Shaping a nanobody against ribosomal protein uS8

Our target is uS8, an RNA-binding protein of the small ribosomal subunit. The site spans several strands and neighbouring loops, where exposed hydrophobic side chains lie among charged ones, many of them lysines.

Target sequence: MYTDPIADYLTRVRNAVAANHKVVEIPASNLKKEITKILFDQGYILSYKFEQNTVQGSIKIALKYDKDTKEPVIKDIQRISKPGLRKYAGAAKLPRILNGLGIAIVSTSKGLMTGKQAKQLNVGGEVICYVY

Starting nanobody: QVQLQESGGGLVQAGGSLRLSCAASGSFIDIRIMGWYRQAPGKQRELVAHSLPNGRTYYADSVKGRFTISRDNAKNTVYLQMNSLKPEDTAVYYCNALVFVDGGYLGDYWGQGTQVTVSS

Every structure and binding outcome here is a computer prediction, and nothing has been measured. Residues are numbered sequentially along each chain, without an antibody numbering scheme.

At the start, the target's loop around Leu98 meets the binder's Ile33 from CDR1, His50 from CDR2 and Tyr37 from the framework. CDR2 also reaches target Lys75 and Tyr132, while CDR3 covers target Ile80, Lys87 and Tyr130. Both chains have a Leu98, so watch whose is meant. Every change is made in the binder, and each variant is compared with the parent sequence, the best design up to that point.

Is a variant with leucine in place of Gly104 and threonine in place of Tyr105 an improvement or a regression in predicted binding? A regression. In CDR3, the leucine reaches target Lys82 and Leu85, but the threonine only grazes target Lys87, where the tyrosine rested. That loss may outweigh the gains, though the two changes cannot be separated.

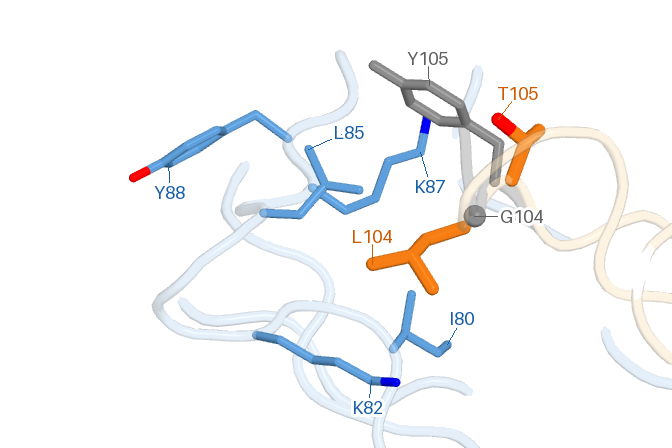
Leucine in place of Gly104 and threonine in place of Tyr105, with old side chains gray, new ones orange, and target residues including Lys82, Leu85 and Lys87 blue. Here and below, any dashes link polar atoms that lie close in one sampled model; the text follows the consensus of the predictions, so the two can differ.

Is the binder worse with arginine in place of Tyr58 and aspartate in place of Gly104? Yes, it is predicted to bind far worse, and it cannot be placed reliably on the target. Tyr58 in CDR2 lies against target Lys75, so arginine could bring two positive charges together, but the aspartate may also be responsible.

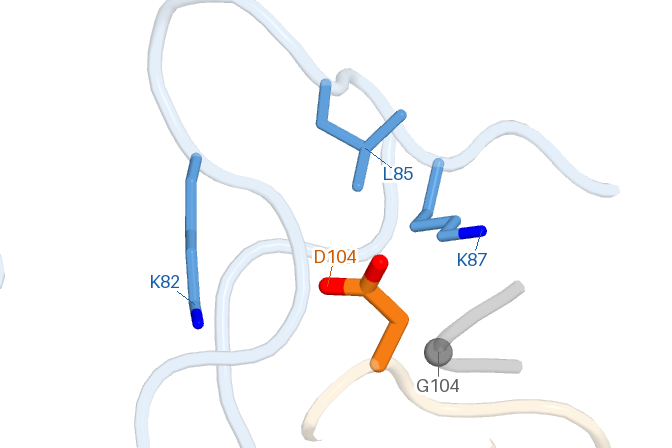
Aspartate in place of Gly104, near target Lys82, Leu85 and Lys87.

Suppose we can afford only variants that improve binding: does asparagine in place of Gly103, with phenylalanine in place of Gly104, qualify? It doesn't; predicted binding falls sharply, and no dependable complex emerges. The backbone of binder Gly103 hydrogen-bonds to target Lys87 in the parent sequence. Glycine permits unusual backbone angles, so losing both may distort this turn.

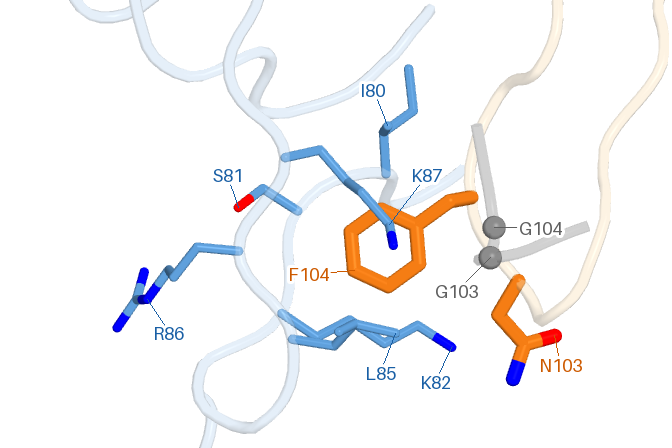
Asparagine in place of Gly103 and phenylalanine in place of Gly104, overlaid on the earlier pose near target Ile80, Lys82 and Lys87.

True or false: glutamate in place of Leu52 leaves binding about equal? False; the variant is predicted to bind far worse, with its position uncertain. This CDR2 leucine leans on target Lys75. Glutamate could in principle pair with that charge, but lysine also has a long hydrocarbon stem, and leucine's fit against it may matter more.

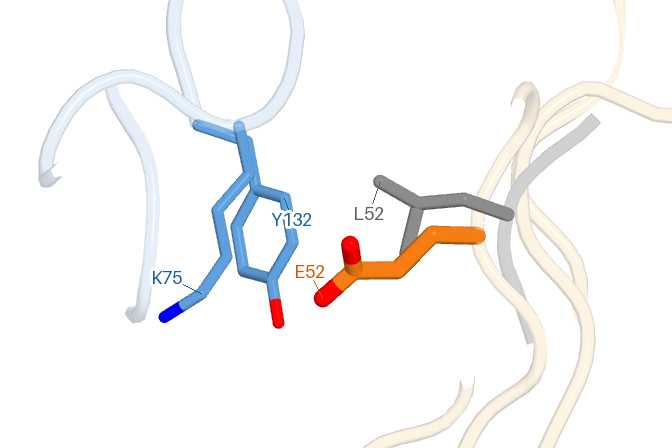
Glutamate in place of Leu52, near target Lys75 and Tyr132.

How does aspartate in place of Tyr58 change affinity? It is predicted to raise it. The tyrosine simply rested on target Lys75; aspartate keeps that contact, adds a salt bridge to it and hydrogen-bonds to target Tyr132. These polar partners plausibly explain the gain, even as CDR3 gives up some contacts with target Ile80 and Lys87. This variant becomes the parent sequence.

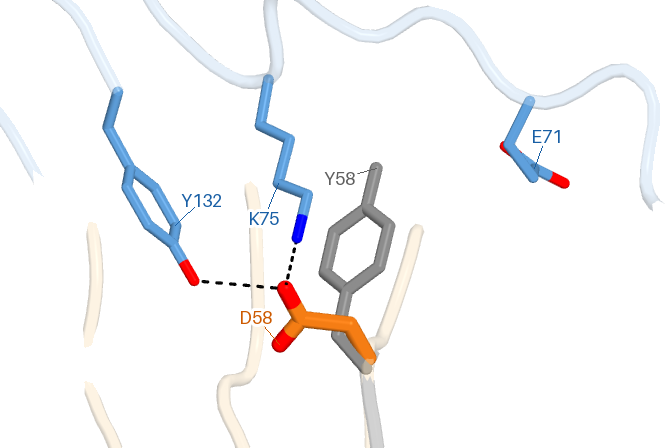
Aspartate in place of Tyr58, near target Glu71, Lys75 and Tyr132.

Is asparagine in place of His50 a step forward or back? Neither; predicted binding is on par. Asparagine keeps the hydrogen bond to target Tyr132 but loses the ring's packing against that residue and target Leu98. The hydrogen bond may be the important part, or contacts regained by CDR3 may compensate. Histidine stays.

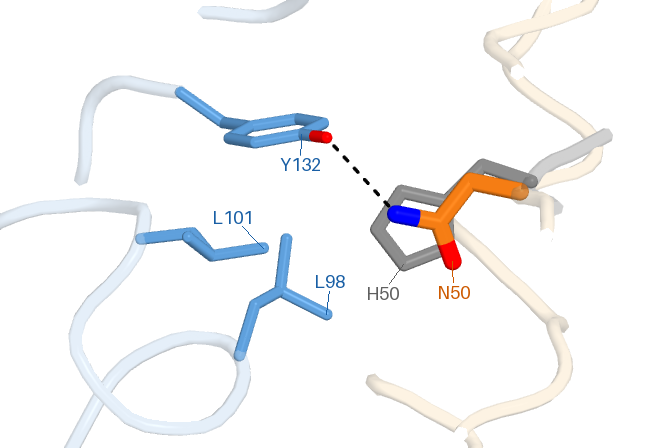
Asparagine in place of His50, near target Leu98, Leu101 and Tyr132.

Does leucine in place of Ile33 make a worse binder? Yes, far worse in the prediction, which settles on no trustworthy arrangement. In the parent sequence, this CDR1 isoleucine nestles against target Leu98 and Tyr132. Leucine has the same size but branches farther from the backbone, which suggests that shape matters here.

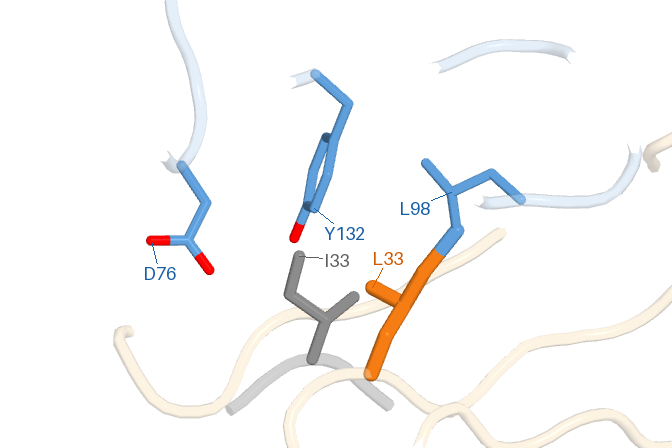
Leucine in place of Ile33, near target Asp76, Leu98 and Tyr132.

If only gains are worth keeping, does leucine in place of Ile33 together with isoleucine in place of Leu52 qualify? It doesn't; computed binding drops steeply, again without a reliable pose. Both original side chains touch target Tyr132. The change at 33 is damaging enough alone, so we learn only that isoleucine at 52 does not rescue it.

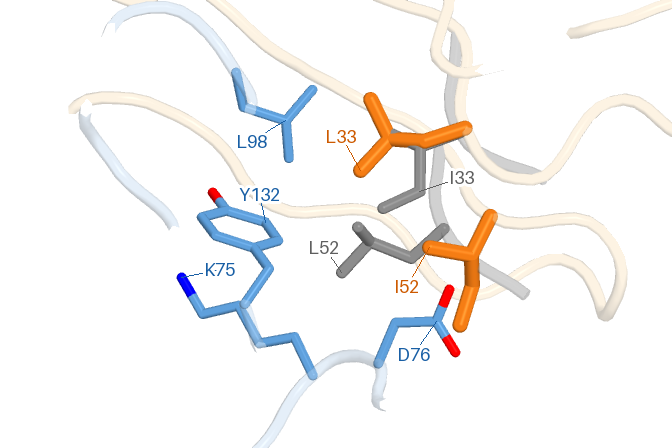
Leucine in place of Ile33 and isoleucine in place of Leu52, overlaid on the earlier pose near target Lys75, Leu98 and Tyr132.

Someone claims that tryptophan in place of His50, with phenylalanine in place of Tyr105, matches the parent sequence: true or false? False; predicted binding is far weaker and the docking uncertain. Tryptophan may crowd the space histidine fills beside target Leu98 and Tyr132. Binder Tyr105, now against target Ile80 and Tyr130, loses only a hydroxyl, but that change cannot be ruled out.

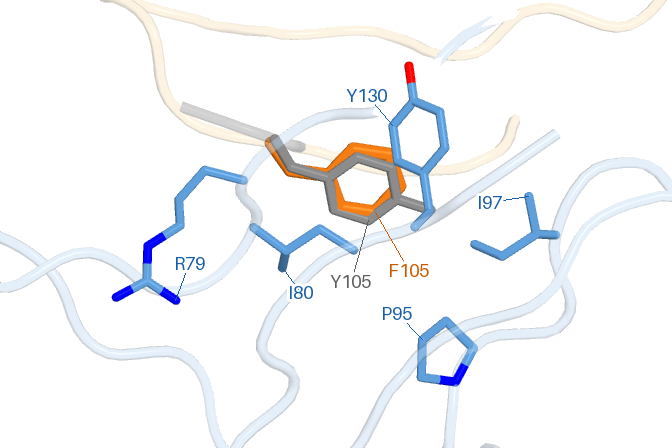
Phenylalanine in place of Tyr105, overlaid on the earlier pose near target Ile80, Pro95 and Tyr130.

What does asparagine in place of Pro53 do to affinity? It is expected to leave it about unchanged. The CDR2 proline touches target Asp76, whereas asparagine finds no lasting partner, so that contact appears dispensable. With nothing gained, proline stays.

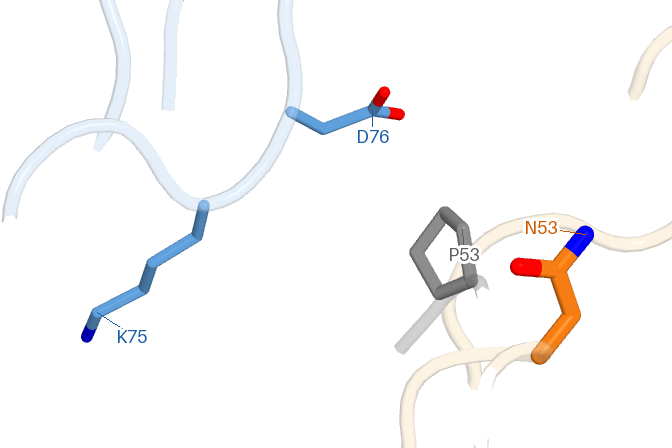
Asparagine in place of Pro53, near target Lys75 and Asp76.

Is arginine in place of Asn54, with phenylalanine in place of the binder's Leu98, an improvement or a regression? A predicted regression. Position 54 in CDR2 hardly engages the target either way. In CDR3, phenylalanine keeps target Leu98 and Tyr130 and adds Ile97, but binder His50 loses its contact with target Leu98. The larger ring may displace its neighbours, though neither change is tested alone.

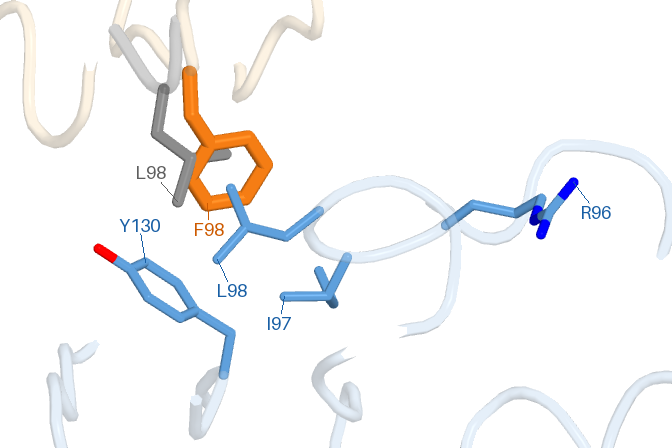
Phenylalanine in place of binder Leu98, near target Ile97, Leu98 and Tyr130.

Is the binder worse with proline in place of Leu106 and glutamine in place of Gly107? No, it is predicted to bind better. Neither CDR3 position holds a steady contact in the parent sequence. Proline now sits against target Ile80 and Tyr130, glutamine stays free, and binder Asp108 gains a hydrogen bond to the backbone of target Asn99. Proline's rigid ring may set the loop's shape, though glutamine could contribute. Both changes carry forward.

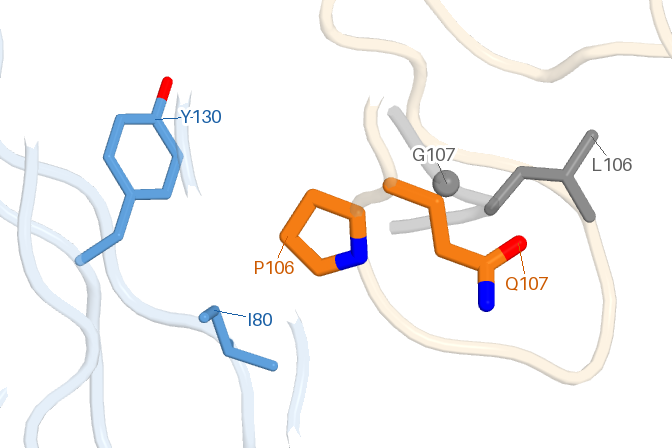
Proline in place of Leu106 and glutamine in place of Gly107, with the old binder overlaid on the new pose near target Ile80 and Tyr130.

On a budget that covers only improvements, does leucine in place of Tyr105 qualify? It does; predicted binding goes up. By now the tyrosine lies against target Lys87, Ala89 and Pro95. Leucine keeps the lysine and proline contacts and trades Ala89 for target Val127, suggesting that a compact hydrophobic side chain suits this patch. It joins the parent sequence.

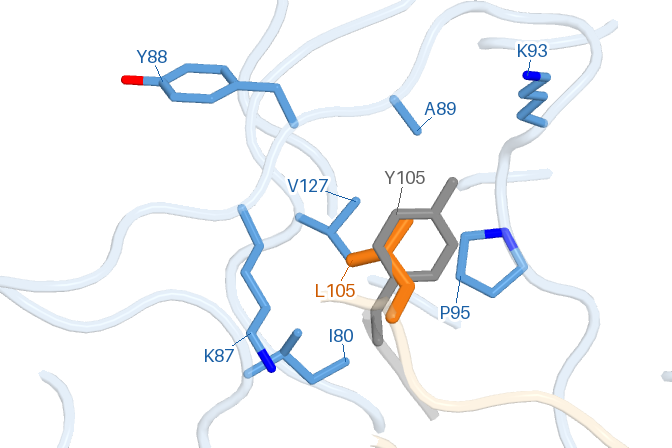
Leucine in place of Tyr105, near target Lys87, Ala89, Pro95 and Val127.

True or false: the variant with glutamate in place of Gly104 binds about as well as the parent sequence? True, by the prediction. Either residue hydrogen-bonds to target Lys87 through its own backbone, so the new side chain seems to add nothing. We keep glycine.

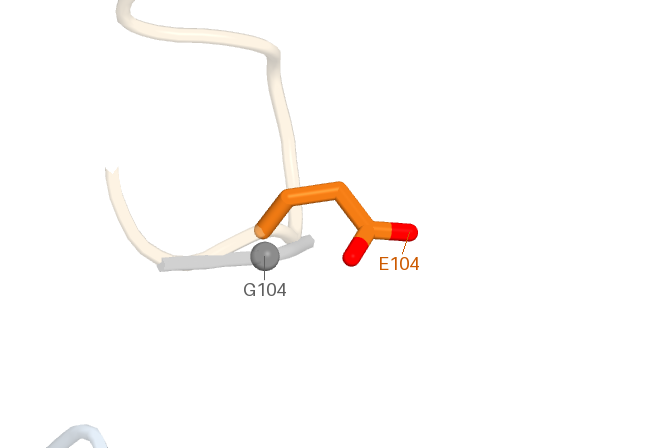
Glutamate in place of Gly104, with no target residue close enough to draw.

How do proline in place of Leu52 and isoleucine in place of Pro53 affect affinity? They are predicted to lower it greatly. Leucine's packing against target Lys75 and Tyr132 shrinks to a glancing touch on the lysine, and position 53 lets go of target Asp76. Shifting the proline may also bend CDR2, and contacts gained elsewhere do not make up the loss.

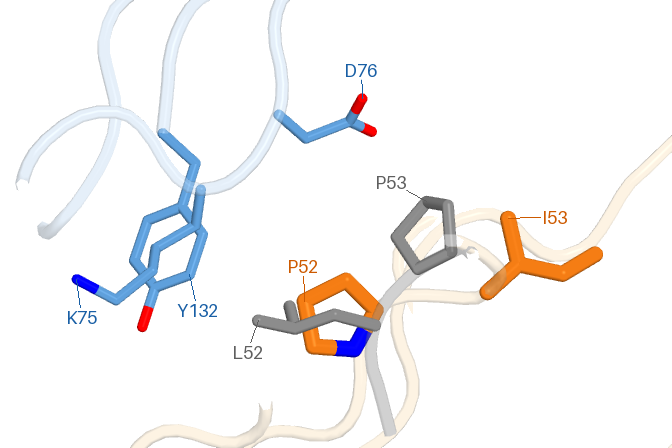
Proline in place of Leu52 and isoleucine in place of Pro53, near target Lys75, Asp76 and Tyr132.

Is leucine in place of Pro106 an advance or a setback? A large setback in modelled binding. Leucine touches target Ile80 and Tyr130, while proline in this parent sequence touches only Ile80, so contacts do not explain the result. Because binder Gln107 remains, this variant shows that the proline itself matters, perhaps by restraining the loop.

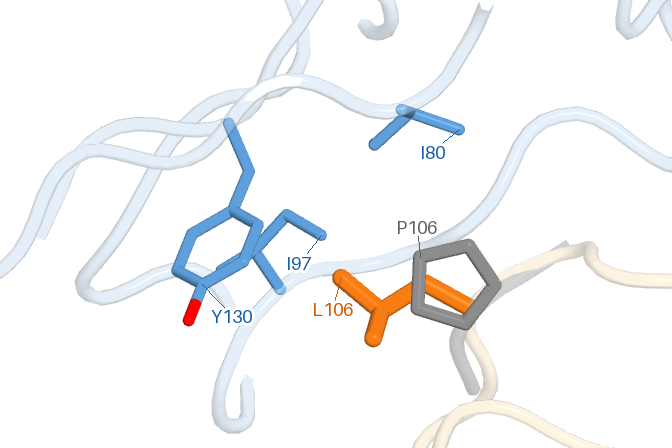
Leucine in place of Pro106, near target Ile80, Ile97 and Tyr130.

Does glutamine in place of the binder's Leu98 weaken binding? Yes, the predicted loss is large. Leucine lies against target Ile97, Leu98 and Tyr130, and glutamine keeps only target Leu98. A polar amide is probably a poor match for this hydrophobic cluster.

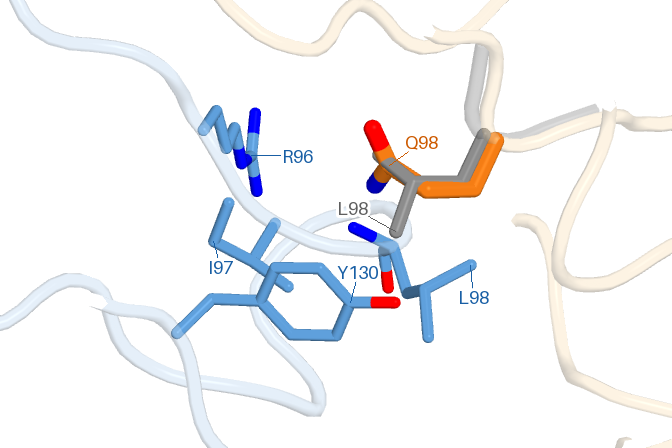
Glutamine in place of binder Leu98, near target Ile97, Leu98 and Tyr130.

The best design overall therefore carries aspartate in place of Tyr58, leucine in place of Tyr105, proline in place of Leu106 and glutamine in place of Gly107. It is predicted to bind far better than the starting nanobody, with a confidently modelled interface.

Final sequence: QVQLQESGGGLVQAGGSLRLSCAASGSFIDIRIMGWYRQAPGKQRELVAHSLPNGRTDYADSVKGRFTISRDNAKNTVYLQMNSLKPEDTAVYYCNALVFVDGGLPQDYWGQGTQVTVSS

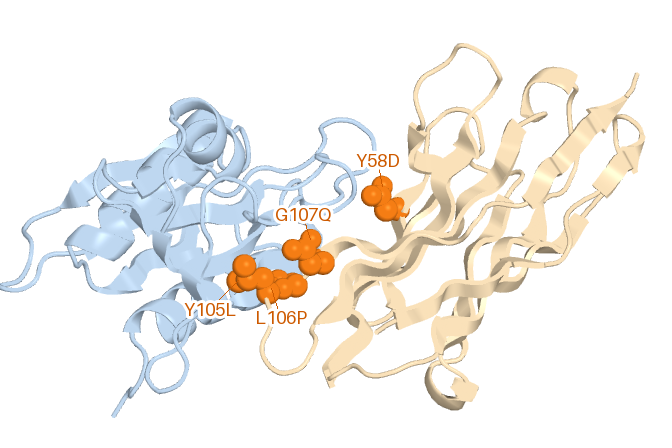
The whole final complex, with the target pale blue, the binder pale orange and the side chains that differ from the start as orange spheres.

So what does this target want? Around its Ile97, Leu98 and Tyr130, the predictions favor closely fitted hydrophobic side chains: isoleucine at binder position 33 and leucine at 98. Binder Tyr37 and Asp108 hydrogen-bond to the backbone of that target loop, with Leu47 and Trp110 packing alongside, though no variant tests these positions.

Beside target Lys75 and Tyr132, the predictions favor leucine at binder position 52, aspartate at 58 and a modestly sized hydrogen-bonding residue, histidine or asparagine, at 50. In CDR3 they favor leucine at 105, against target Pro95 and Val127, and proline at 106, against target Ile80. Binder positions 53 and 104 each tolerate a polar replacement without benefit.

On the binder, they disfavor leucine at 33, glutamate at 52, glutamine at 98 and a return to leucine at 106. Less certainly, since these changes come in pairs, they also disfavor bulky rings at 50 or 98, proline at 52, arginine at 58 and replacing both glycines at 103 and 104.